# Reading a minibinder interface on a Methylobacterium esterase

The surface this binder covers has two main parts: a helix rich in leucine and isoleucine near the target's N-terminus, and a group of loops carrying tryptophans, glycines and acidic side chains. The target is a GDSL-type esterase/lipase family protein from an unclassified Methylobacterium, and the binder is a helical miniprotein of 79 residues. All structures and changes in binding described here are predictions, not measurements.

Target sequence: MNLLRLIRASLKRGSLRAQRNLPVMGAAEPRGPILFMGDSITGLWGMHRTAQFIEHAFINRGIGGEMSGQVRARLAPAIAETQPTGVHILCGINDIAHRAAYGEDMDPRGNIAAMLAEARARGVRTWVGSLTPADWLIWGGIDPRDEITAMNAWLCDHAESMGAIYVDYHAVLATPSGSLLPEYSEDGLHLTPAGYAVMEPVLLAALQKQPHPPPWGTRPPRRSSGFG

Starting binder: MDTPEELALQAEILAIAAAEAKKHAIKLIKQRKSGEITREQAHERYEDYMAGAMSLIRIEFEAQGLNTKAIDGFPELLY

Predicted complex (target, then binder):
């Protein structure tokens, strides 16, 4: 069946459900809700691991295809809407693909630093995730490993100065050559449920750590256990 | 200004098409890994498929009376 006939047949049946953001469950979680900002890697995480996102009060705001500048533009509105006690940021692979396809440097390091500063200015704790492994991006026709390695080294070296905890997902997903193991991806970038399952212990361990406090003093947490 | 119903239909059509494009990309990646085609051939064939897919999506958007601007973002749904 050609694509046009497939589209029309599917619309006649009326049943392709849009992926929705998970309900906010943070009032039941003592830590408070963590807002996840990013691209398809973040968005698919909530789709593949819905029960984990509900259990931990994770709010998914990943949007497929977004570059760091687009993620940055949504950050302040998303914080205002969801009132999280923490933000997790993972983006930059689409900036690498865009530069390969169109020759434009979109400054993902600068955008990530600015997002971490914006969250810190609002008294929100911050985590920054490594780019996950990939050894070839079909849409850009490139091998991104050197750029992924350089970005992750920069994030690791600078997270503390940006008030964030670096979360090294790359270390648990990569082969020695910097590829994804086949059980973790079919296309070499987008993760299977098994891939996200090995990321989650790394994430949960990082969430137990304290980020640097906000520059202007103690921000009261959103309280599930406060006096009121 | 697009209505919420029009935006939902745009998203549904693009999601259906994106699912099919993903299957095609995986096929090309397997062919490259097996040595059947080169990296350059896989990328070129991917680009050819995407151009054709966008043309077909435009036909359906126009048949439904939808604003076609959202089609420009279709390739990025595969990232």
């Amino acid at each position: 069946m050609n694509l046009l006939r497939l589209i029309r047949a599917s619309l006649k049946r009326g049943s392709l459900r849009a992926q929705r953001n998970l309900p906010v469950m943070g009032a039941a979680e003592p830590r408070g809700p963590i807002l996840f900002m990013g691209d398809s890697i973040t968005g698919l995480w909530g789709m593949h691991r819905t029960a984990q996102f509900i259990e931990h009060a994770f709010i998914n705001r990943g949007i497929g295809g977004e570059m760091s500048g687009q993620v940055r533009a949504r950050l302040a509105p998303a914080i205002a809407e969801t009132q999280p006690t923490g933000v997790h940021i993972l983006c930059g692979i689409n900036d690498i693909a865009h530069r390969a396809a169109y020759g434009e440097d979109m400054d993902p390091r600068g955008n990530i630093a600015a997002m971490l500063a914006e969250a810190r200015a609002r008294g929100v704790r911050t985590w920054v995730g490594s780019l996950t492994p990939a050894d070839w991006l079909i849409w850009g026709g490139i091998d991104p490993r050197d750029e992924i390695t350089a970005m992750n080294a920069w994030l690791c070296d600078h997270a503390e100065s940006m008030g964030a905890i670096y979360v090294d997902y790359h270390a648990v997903l990569a082969t020695p050559s910097g590829s994804l193991l086949p059980e973790y991806s079919e296309d070499g970038l987008h993760l299977t449920p098994a891939g996200y399952a090995v990321m989650e212990p790394v994430l949960l361990a990082a969430l137990q750590k304290q980020p640097h406090p906000p520059p202007w003093g103690t921000r009261p947490p959103r309280r599930s256990s406060g006096f009121g | 200004m697009d209505t919420p119903e029009e935006l939902a239909l745009q998203a549904e059509i693009l999601a259906i098409a994106a699912a099919e494009a993903k299957k095609h990309a995986i096929k090309l990646i397997k062919q490259r890994k097996s040595g059947e085609i080169t990296r350059e051939q896989a990328h070129e064939r991917y680009e050819d498929y995407m151009a054709g897919a966008m043309s077909l999506i435009r036909i359906e958007f126009e048949a439904q009376g939808l604003n076609t601007k959202a089609i420009d973002g279709f390739p990025e749904l595969l990232y």

Every change is made in the binder. Each mutant is compared with the parent sequence, meaning the best design up to that point.

## 1. p.Leu56Met

What follows when methionine replaces leucine in helix 2?

The change is predicted to be tolerated, and the parent sequence stays. Binder Leu56 only grazes target Leu3 and Leu4. The flexible methionine settles against both, and binder Ile59 also reaches target Leu4, but this extra hydrophobic contact brings no clear benefit.

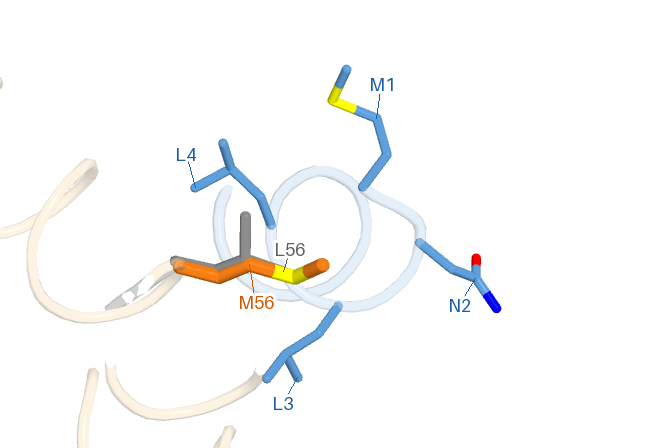
The p.Leu56Met site beside target Leu3 and Leu4, with the old side chain gray, the new one orange and target residues blue. Here and below, any dashes link polar atoms that lie close in one sampled model; the text counts only contacts that most of the models share.

## 2. p.Glu20Tyr + p.Arg32Tyr + p.Glu76Tyr

How does the binder fare with two new tyrosines in helix 1 and another in helix 3?

Predicted affinity is about the same, so none is kept. Binder Tyr20 and Tyr32 inherit the old partners, target Leu3 and Leu6 for the first and Trp136 for the second. Binder Glu76 skims target Gly65, whereas Tyr76 lies against target His98, Tyr102 and Trp139.

Binder Lys22 gains contact with target His190, but binder Tyr79 loses its backbone hydrogen bond to that histidine and its contact with target Asn94. These effects may cancel.

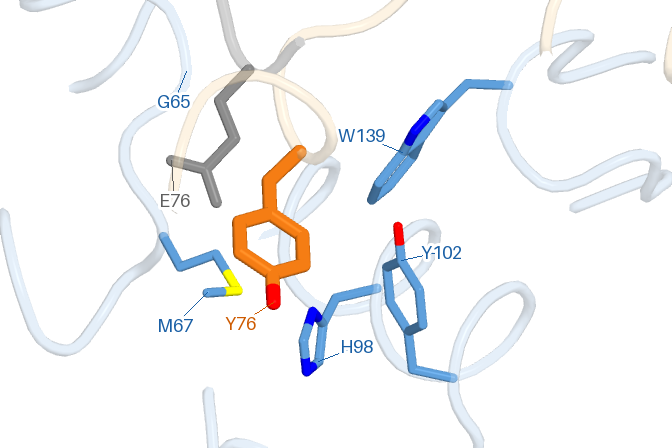
The p.Glu76Tyr site with target Gly65, His98, Tyr102 and Trp139.

## 3. p.Arg39Ile + p.Ala42Ser + p.Glu60Gln

What happens when helix 2 gives up two charges and acquires a serine?

Predicted affinity decreases, and the mutant is set aside. In the parent sequence, Arg39 and Ala42 rest against target Trp136, while Glu60 touches target Leu4 and forms a salt bridge with target Arg8. Neutral glutamine cannot preserve that charge pairing. This is a plausible cause, but the mutant cannot be placed reliably on the target, and any of the changes could contribute.

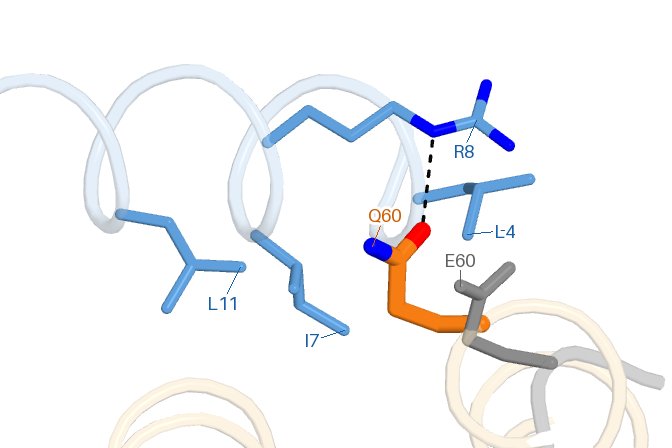
The p.Glu60Gln site with target Leu4, Ile7, Arg8 and Leu11.

## 4. p.Ala42Leu + p.Leu56Tyr

What is the effect of two larger side chains in helix 2?

The pair is predicted to be damaging and is dropped. Binder Ala42 sits against target Trp136, and binder Leu56 is just within reach of target Leu3 and Leu4. Leucine may crowd the tryptophan, or a rigid ring may fit poorly where methionine is accepted. With no dependable model of the complex, both explanations remain open.

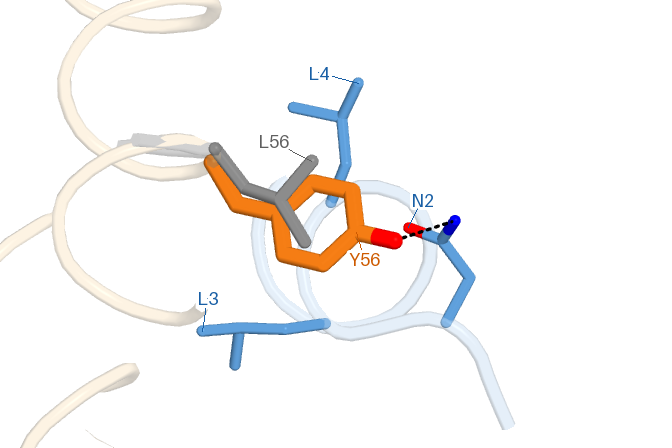
The p.Leu56Tyr site with target Asn2, Leu3 and Leu4.

## 5. p.Ile16Phe + p.His43Met

How does phenylalanine in helix 1 combine with methionine in helix 2?

The result is a predicted loss, so the parent sequence stands. Binder Ile16 meets target Ile7 and Ser10. Binder His43 hydrogen-bonds to the backbone of target Ile138 and lies along target Gly140 and Gly141. Methionine is a poor substitute for that polar ring, and phenylalanine may be too bulky, though the mutant's uncertain placement leaves both ideas unconfirmed.

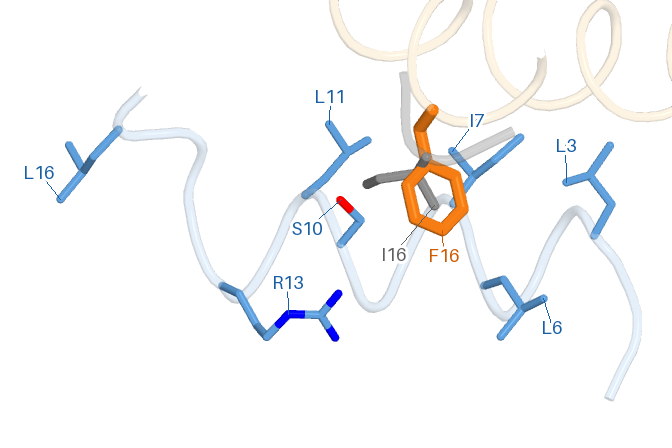
The p.Ile16Phe site with target Leu6, Ile7, Ser10 and Leu11.

## 6. p.Leu28Arg + p.Leu78Thr

What comes of making one leucine in helix 1 and one in helix 3 polar?

Predicted affinity is lower, and neither change is retained. Binder Leu28 leans on target Ile138, while binder Leu78 only brushes target Trp139 and His190. No convincing bound arrangement emerges for the mutant. A charge may suit the isoleucine poorly, or losing the leucines may loosen the binder's own fold.

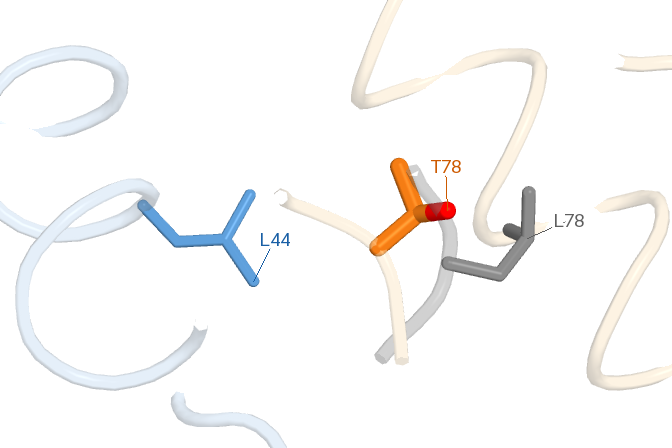
The p.Leu78Thr site with target Leu44.

## 7. p.Arg39Met + p.Tyr46Gln + p.Glu60Trp

How does the design respond to these three changes along helix 2?

They are predicted to be damaging together and go no further. The mutant has no trustworthy position on the target. It gives up binder Arg39 beside target Trp136, the Tyr46 ring that covers target Ile138 and Trp139, and the Glu60 salt bridge to target Arg8. As in mutant 3, positions 39 and 60 change together, so their effects cannot be separated.

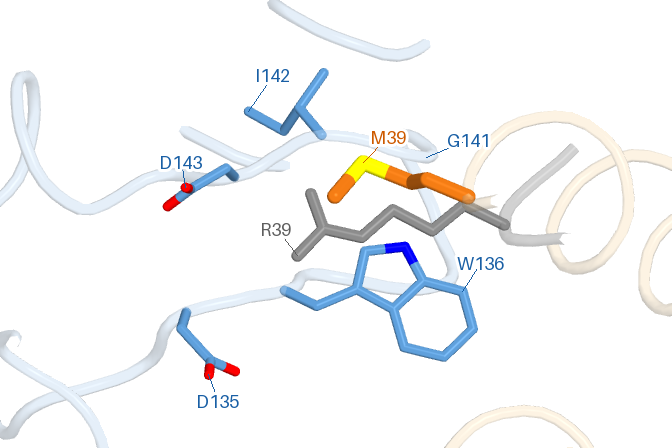
The p.Arg39Met site with target Asp135, Trp136 and Asp143.

## 8. p.His43Trp

What does exchanging histidine for tryptophan in helix 2 do?

Predicted affinity decreases, and the histidine stays. This single change pins the loss on binder position 43, although the mutant's binding mode is unresolved. His43 fits against target Gly140 and Gly141 while bonding to the Ile138 backbone. Tryptophan can also donate a hydrogen bond, but its larger ring probably cannot match that geometry. A need for a compact, polar ring would also fit mutant 5.

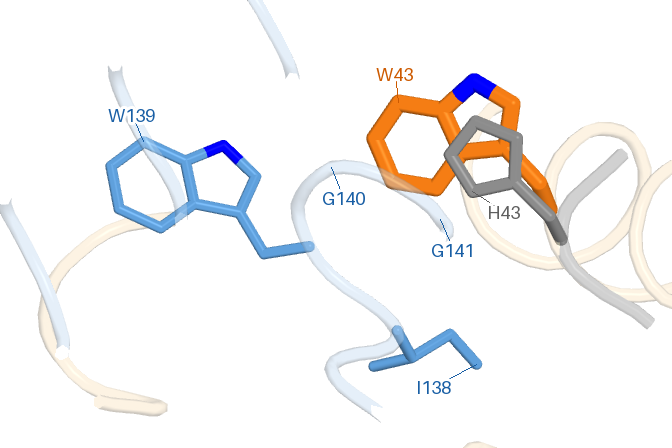
The p.His43Trp site with target Ile138, Trp139, Gly140 and Gly141.

## 9. p.Ile29Pro + p.Tyr79Phe

What happens with proline in helix 1 and phenylalanine in the C-terminal loop?

Predicted affinity is lower, and the parent sequence is kept. Binder Ile29 contacts target Ile138 and Asp187. Binder Tyr79 touches target Asn94 and Trp139 and bonds through its backbone to target Ser40 and His190. Phenylalanine could keep those bonds, which makes the shorter, helix-distorting proline the likelier cause. The complex is too uncertain to check this.

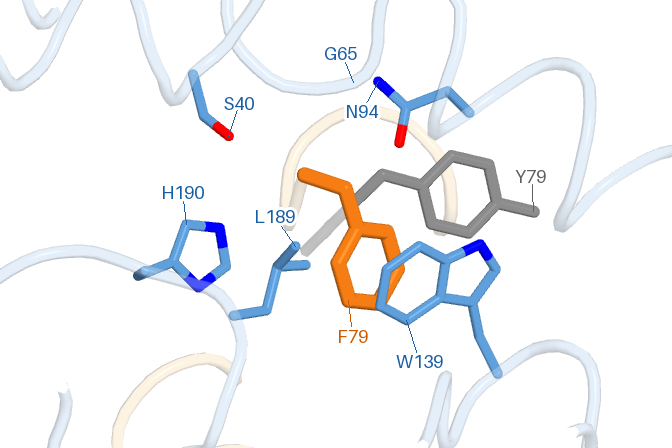
The p.Tyr79Phe site with target Ser40, Asn94, Trp139 and His190.

## 10. p.Leu28Phe + p.Leu56Ile

How do hydrophobic swaps in helices 1 and 2 affect the design?

Both together are predicted to be tolerated, without displacing the parent sequence. Binder Phe28 meets target Ile138 as leucine does, and binder Ile56 sits more closely against target Leu3 and Leu4. As with methionine, closer contact at position 56 comes with no evident advantage.

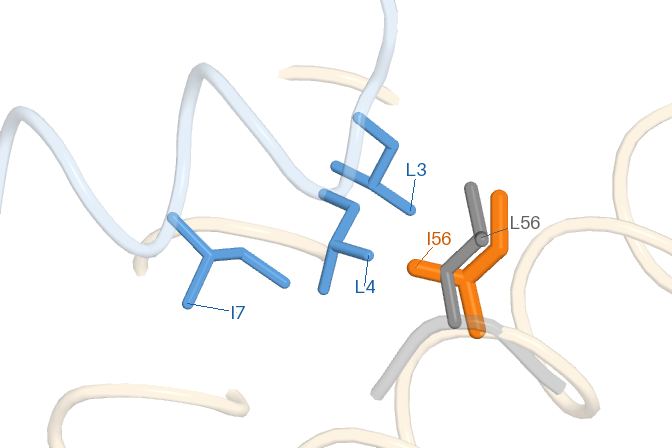
The p.Leu56Ile site with target Leu3, Leu4 and Ile7.

## 11. p.Tyr79Arg

What results from arginine as the binder's last residue?

The change is predicted to be advantageous, and this mutant becomes the parent sequence. Binder Arg79 keeps the backbone hydrogen bonds to target Ser40 and His190 and the contact with Trp139, but no longer touches Asn94. Far away, binder Leu56 closes on target Leu4.

Arginine can lie against a tryptophan ring in a cation–π interaction, which may explain the benefit. Evidently this position does not need an aromatic side chain.

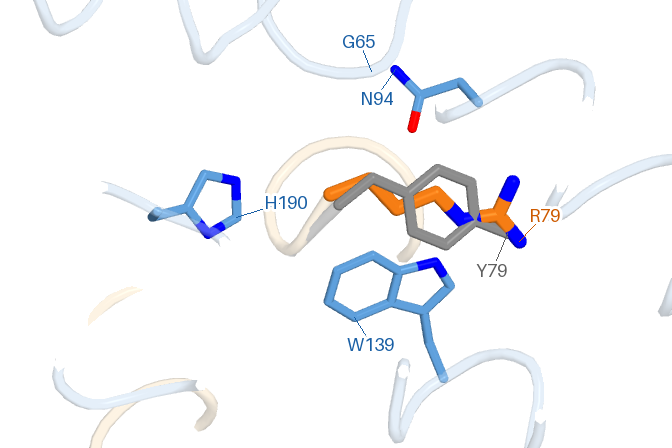
The p.Tyr79Arg site with target Gly65, Asn94, Trp139 and His190.

## 12. p.Leu9Ala + p.Ile16Thr + p.Leu78Met

What follows from trimming two side chains in helix 1 and placing methionine in helix 3?

Predicted affinity is essentially unchanged, so the changes are left behind. Binder Ala9 loses the leucine's contact with target Leu11. Binder Thr16 keeps target Ile7 and Ser10 and adds a hydrogen bond to the serine, but lets go of target Leu11 and Leu16. Binder Met78 remains as peripheral as leucine.

Elsewhere, binder Glu12 bonds to target Ser10, binder Leu56 reaches target Leu3, and binder Glu60 slips off target Leu4. New polar contacts may offset lost hydrophobic ones.

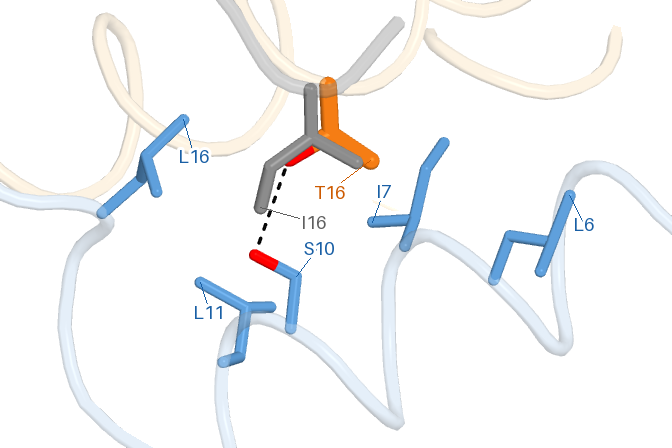
The p.Ile16Thr site with target Ile7, Ser10, Leu11 and Leu16.

## 13. p.Glu12Lys + p.Arg32Tyr + p.Glu47Gln

How does the binder fare when three charged residues in helices 1 and 2 are replaced?

Predicted affinity increases, and all three changes are carried forward. Binder Lys12 keeps the glutamate's contact with target Leu11 and extends to Leu16, as suits its long hydrocarbon stem. Binder Tyr32 takes the arginine's place against target Trp136, while Gln47 loses the glutamate's faint contact with target Trp139. Binder Ile16 parts from target Leu11, and binder Ala42 from target Trp136.

These contacts do not explain the improvement well, and no single change can be credited.

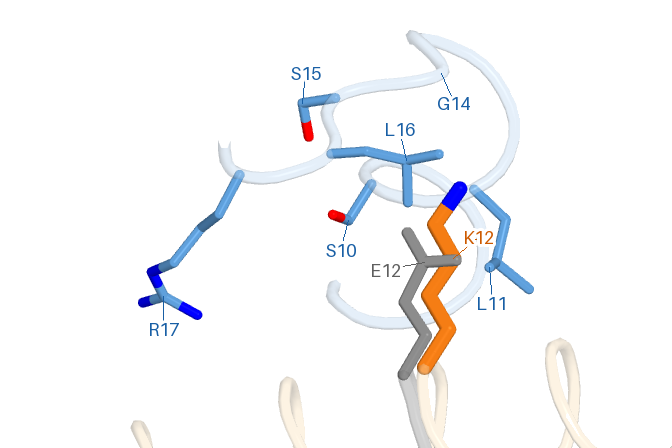
The p.Glu12Lys site with target Ser10, Leu11, Leu16 and Arg17.

## 14. p.Arg39Glu + p.Glu40Phe

What is the effect of a charge reversal next to a new aromatic ring in helix 2?

The outcome is a large predicted loss, and the mutant is discarded. In the parent sequence, both residues touch target Trp136. Binder Arg39 also bonds to it through its backbone and forms a salt bridge with target Asp143, despite the like charge of target Arg145 nearby.

Glutamate could turn attraction to Asp143 into repulsion, which fits the predicted losses in both mutants with a neutral residue at 39. However, the mutant finds no reliable placement, and binder Phe40 may share the blame.

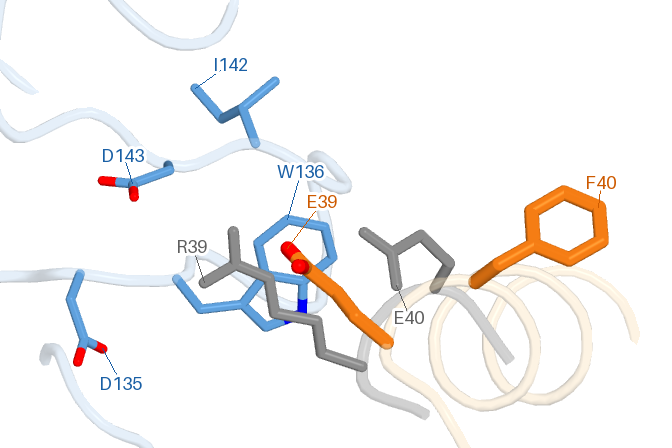
The p.Arg39Glu + p.Glu40Phe mutant overlaid on the parent's pose, with target Asp135, Trp136, Ile142 and Asp143.

## 15. p.Ala25Gln + p.Glu76Arg

What comes of glutamine in helix 1 together with arginine in helix 3?

Predicted affinity is higher, making this the new parent sequence. Binder Gln25 reaches target Ile138, which alanine hardly meets, while binder Ile29 loses that contact. Binder Arg76 rests on target Gly65, where glutamate only skims Gly64 and Gly65.

In addition, binder Lys22 forms a salt bridge with target Asp187, binder Ile26 touches the same aspartate, and binder Gln47 hydrogen-bonds to the backbone of target Trp139. The pair may improve how the binder seats against these loops.

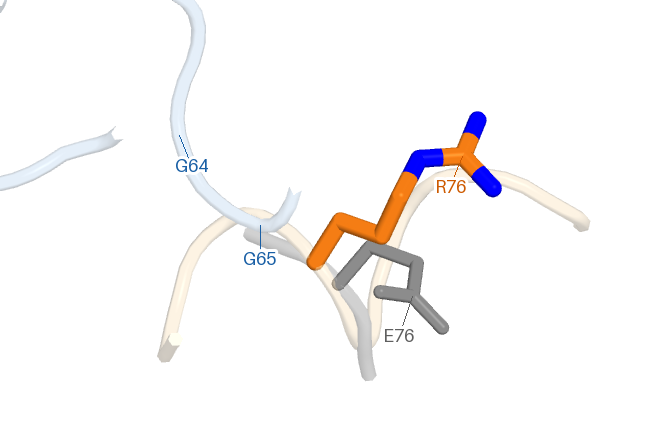
The p.Glu76Arg site with target Gly64 and Gly65.

## 16. p.Ala8Lys + p.Tyr32Pro

What happens with lysine early in helix 1 and proline near its end?

The pair gives a predicted gain and is adopted. Binder position 8 has no lasting contact before or after, and Pro32 gives up the tyrosine's contact with target Trp136, so direct contacts do not account for the result.

Binder Ile16 regains target Leu11, Ile29 regains target Ile138, and Arg39 bonds to the backbone of target Asp135 while losing its Asp143 salt bridge. Binder Leu9 leaves target Leu11, and Ile26 leaves target Asp187. Proline may be easier to accommodate near the end of a helix, but the benefit belongs to the pair.

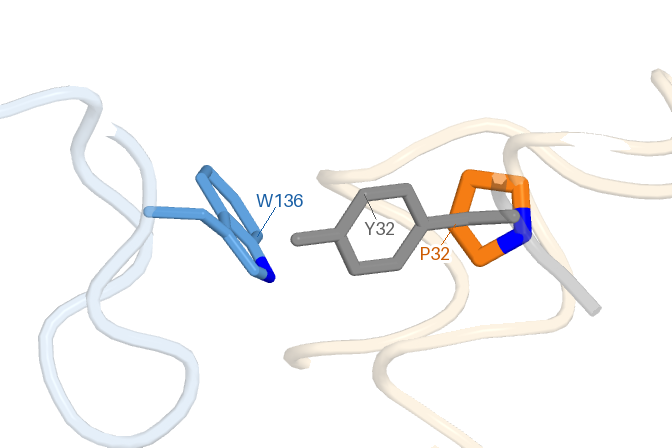
The p.Tyr32Pro site with target Trp136.

## What this target wants from a binder

Mutant 16 is the best design overall. Relative to the start it carries p.Ala8Lys + p.Glu12Lys + p.Ala25Gln + p.Arg32Pro + p.Glu47Gln + p.Glu76Arg + p.Tyr79Arg. Its predicted affinity is much higher, and its interface is modelled with confidence.

Final binder: MDTPEELKLQAKILAIAAAEAKKHQIKLIKQPKSGEITREQAHERYQDYMAGAMSLIRIEFEAQGLNTKAIDGFPRLLR

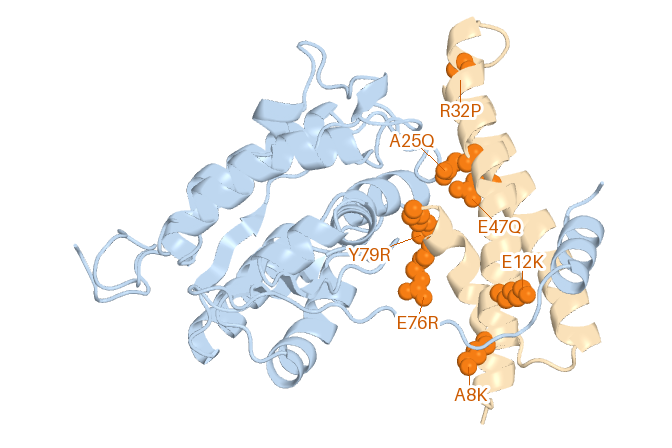
The whole final complex, with the target pale blue, the binder pale orange and side chains that differ from the start as orange spheres.

Along the target's N-terminal helix, the predictions favor hydrocarbon surface from binder Lys12, Ile13, Ile16, Ala17, Leu56 and Ile59, with Glu60 paired to target Arg8. Position 56 accepts several aliphatic side chains without a clear gain.

At the target loop from Asp135 to Gly141, they favor the compact, hydrogen-bonding binder His43, flanked by aromatic Tyr46 and polar Gln47, with Gln25 and Ile29 against target Ile138. Positive binder residues meet the target's aspartates: Arg39 ends up paired with Asp135, and Lys22 with Asp187. Near target Gly65 and Trp139, arginine suits binder position 79, whose backbone bonds to target Ser40 and His190, and probably position 76 too.

The clearest thing to avoid is tryptophan at binder position 43. Replacing Arg39, Tyr46 or Glu60, enlarging Ala42, charging position 28 or putting proline at 29 also accompanies predicted losses, though always alongside other changes.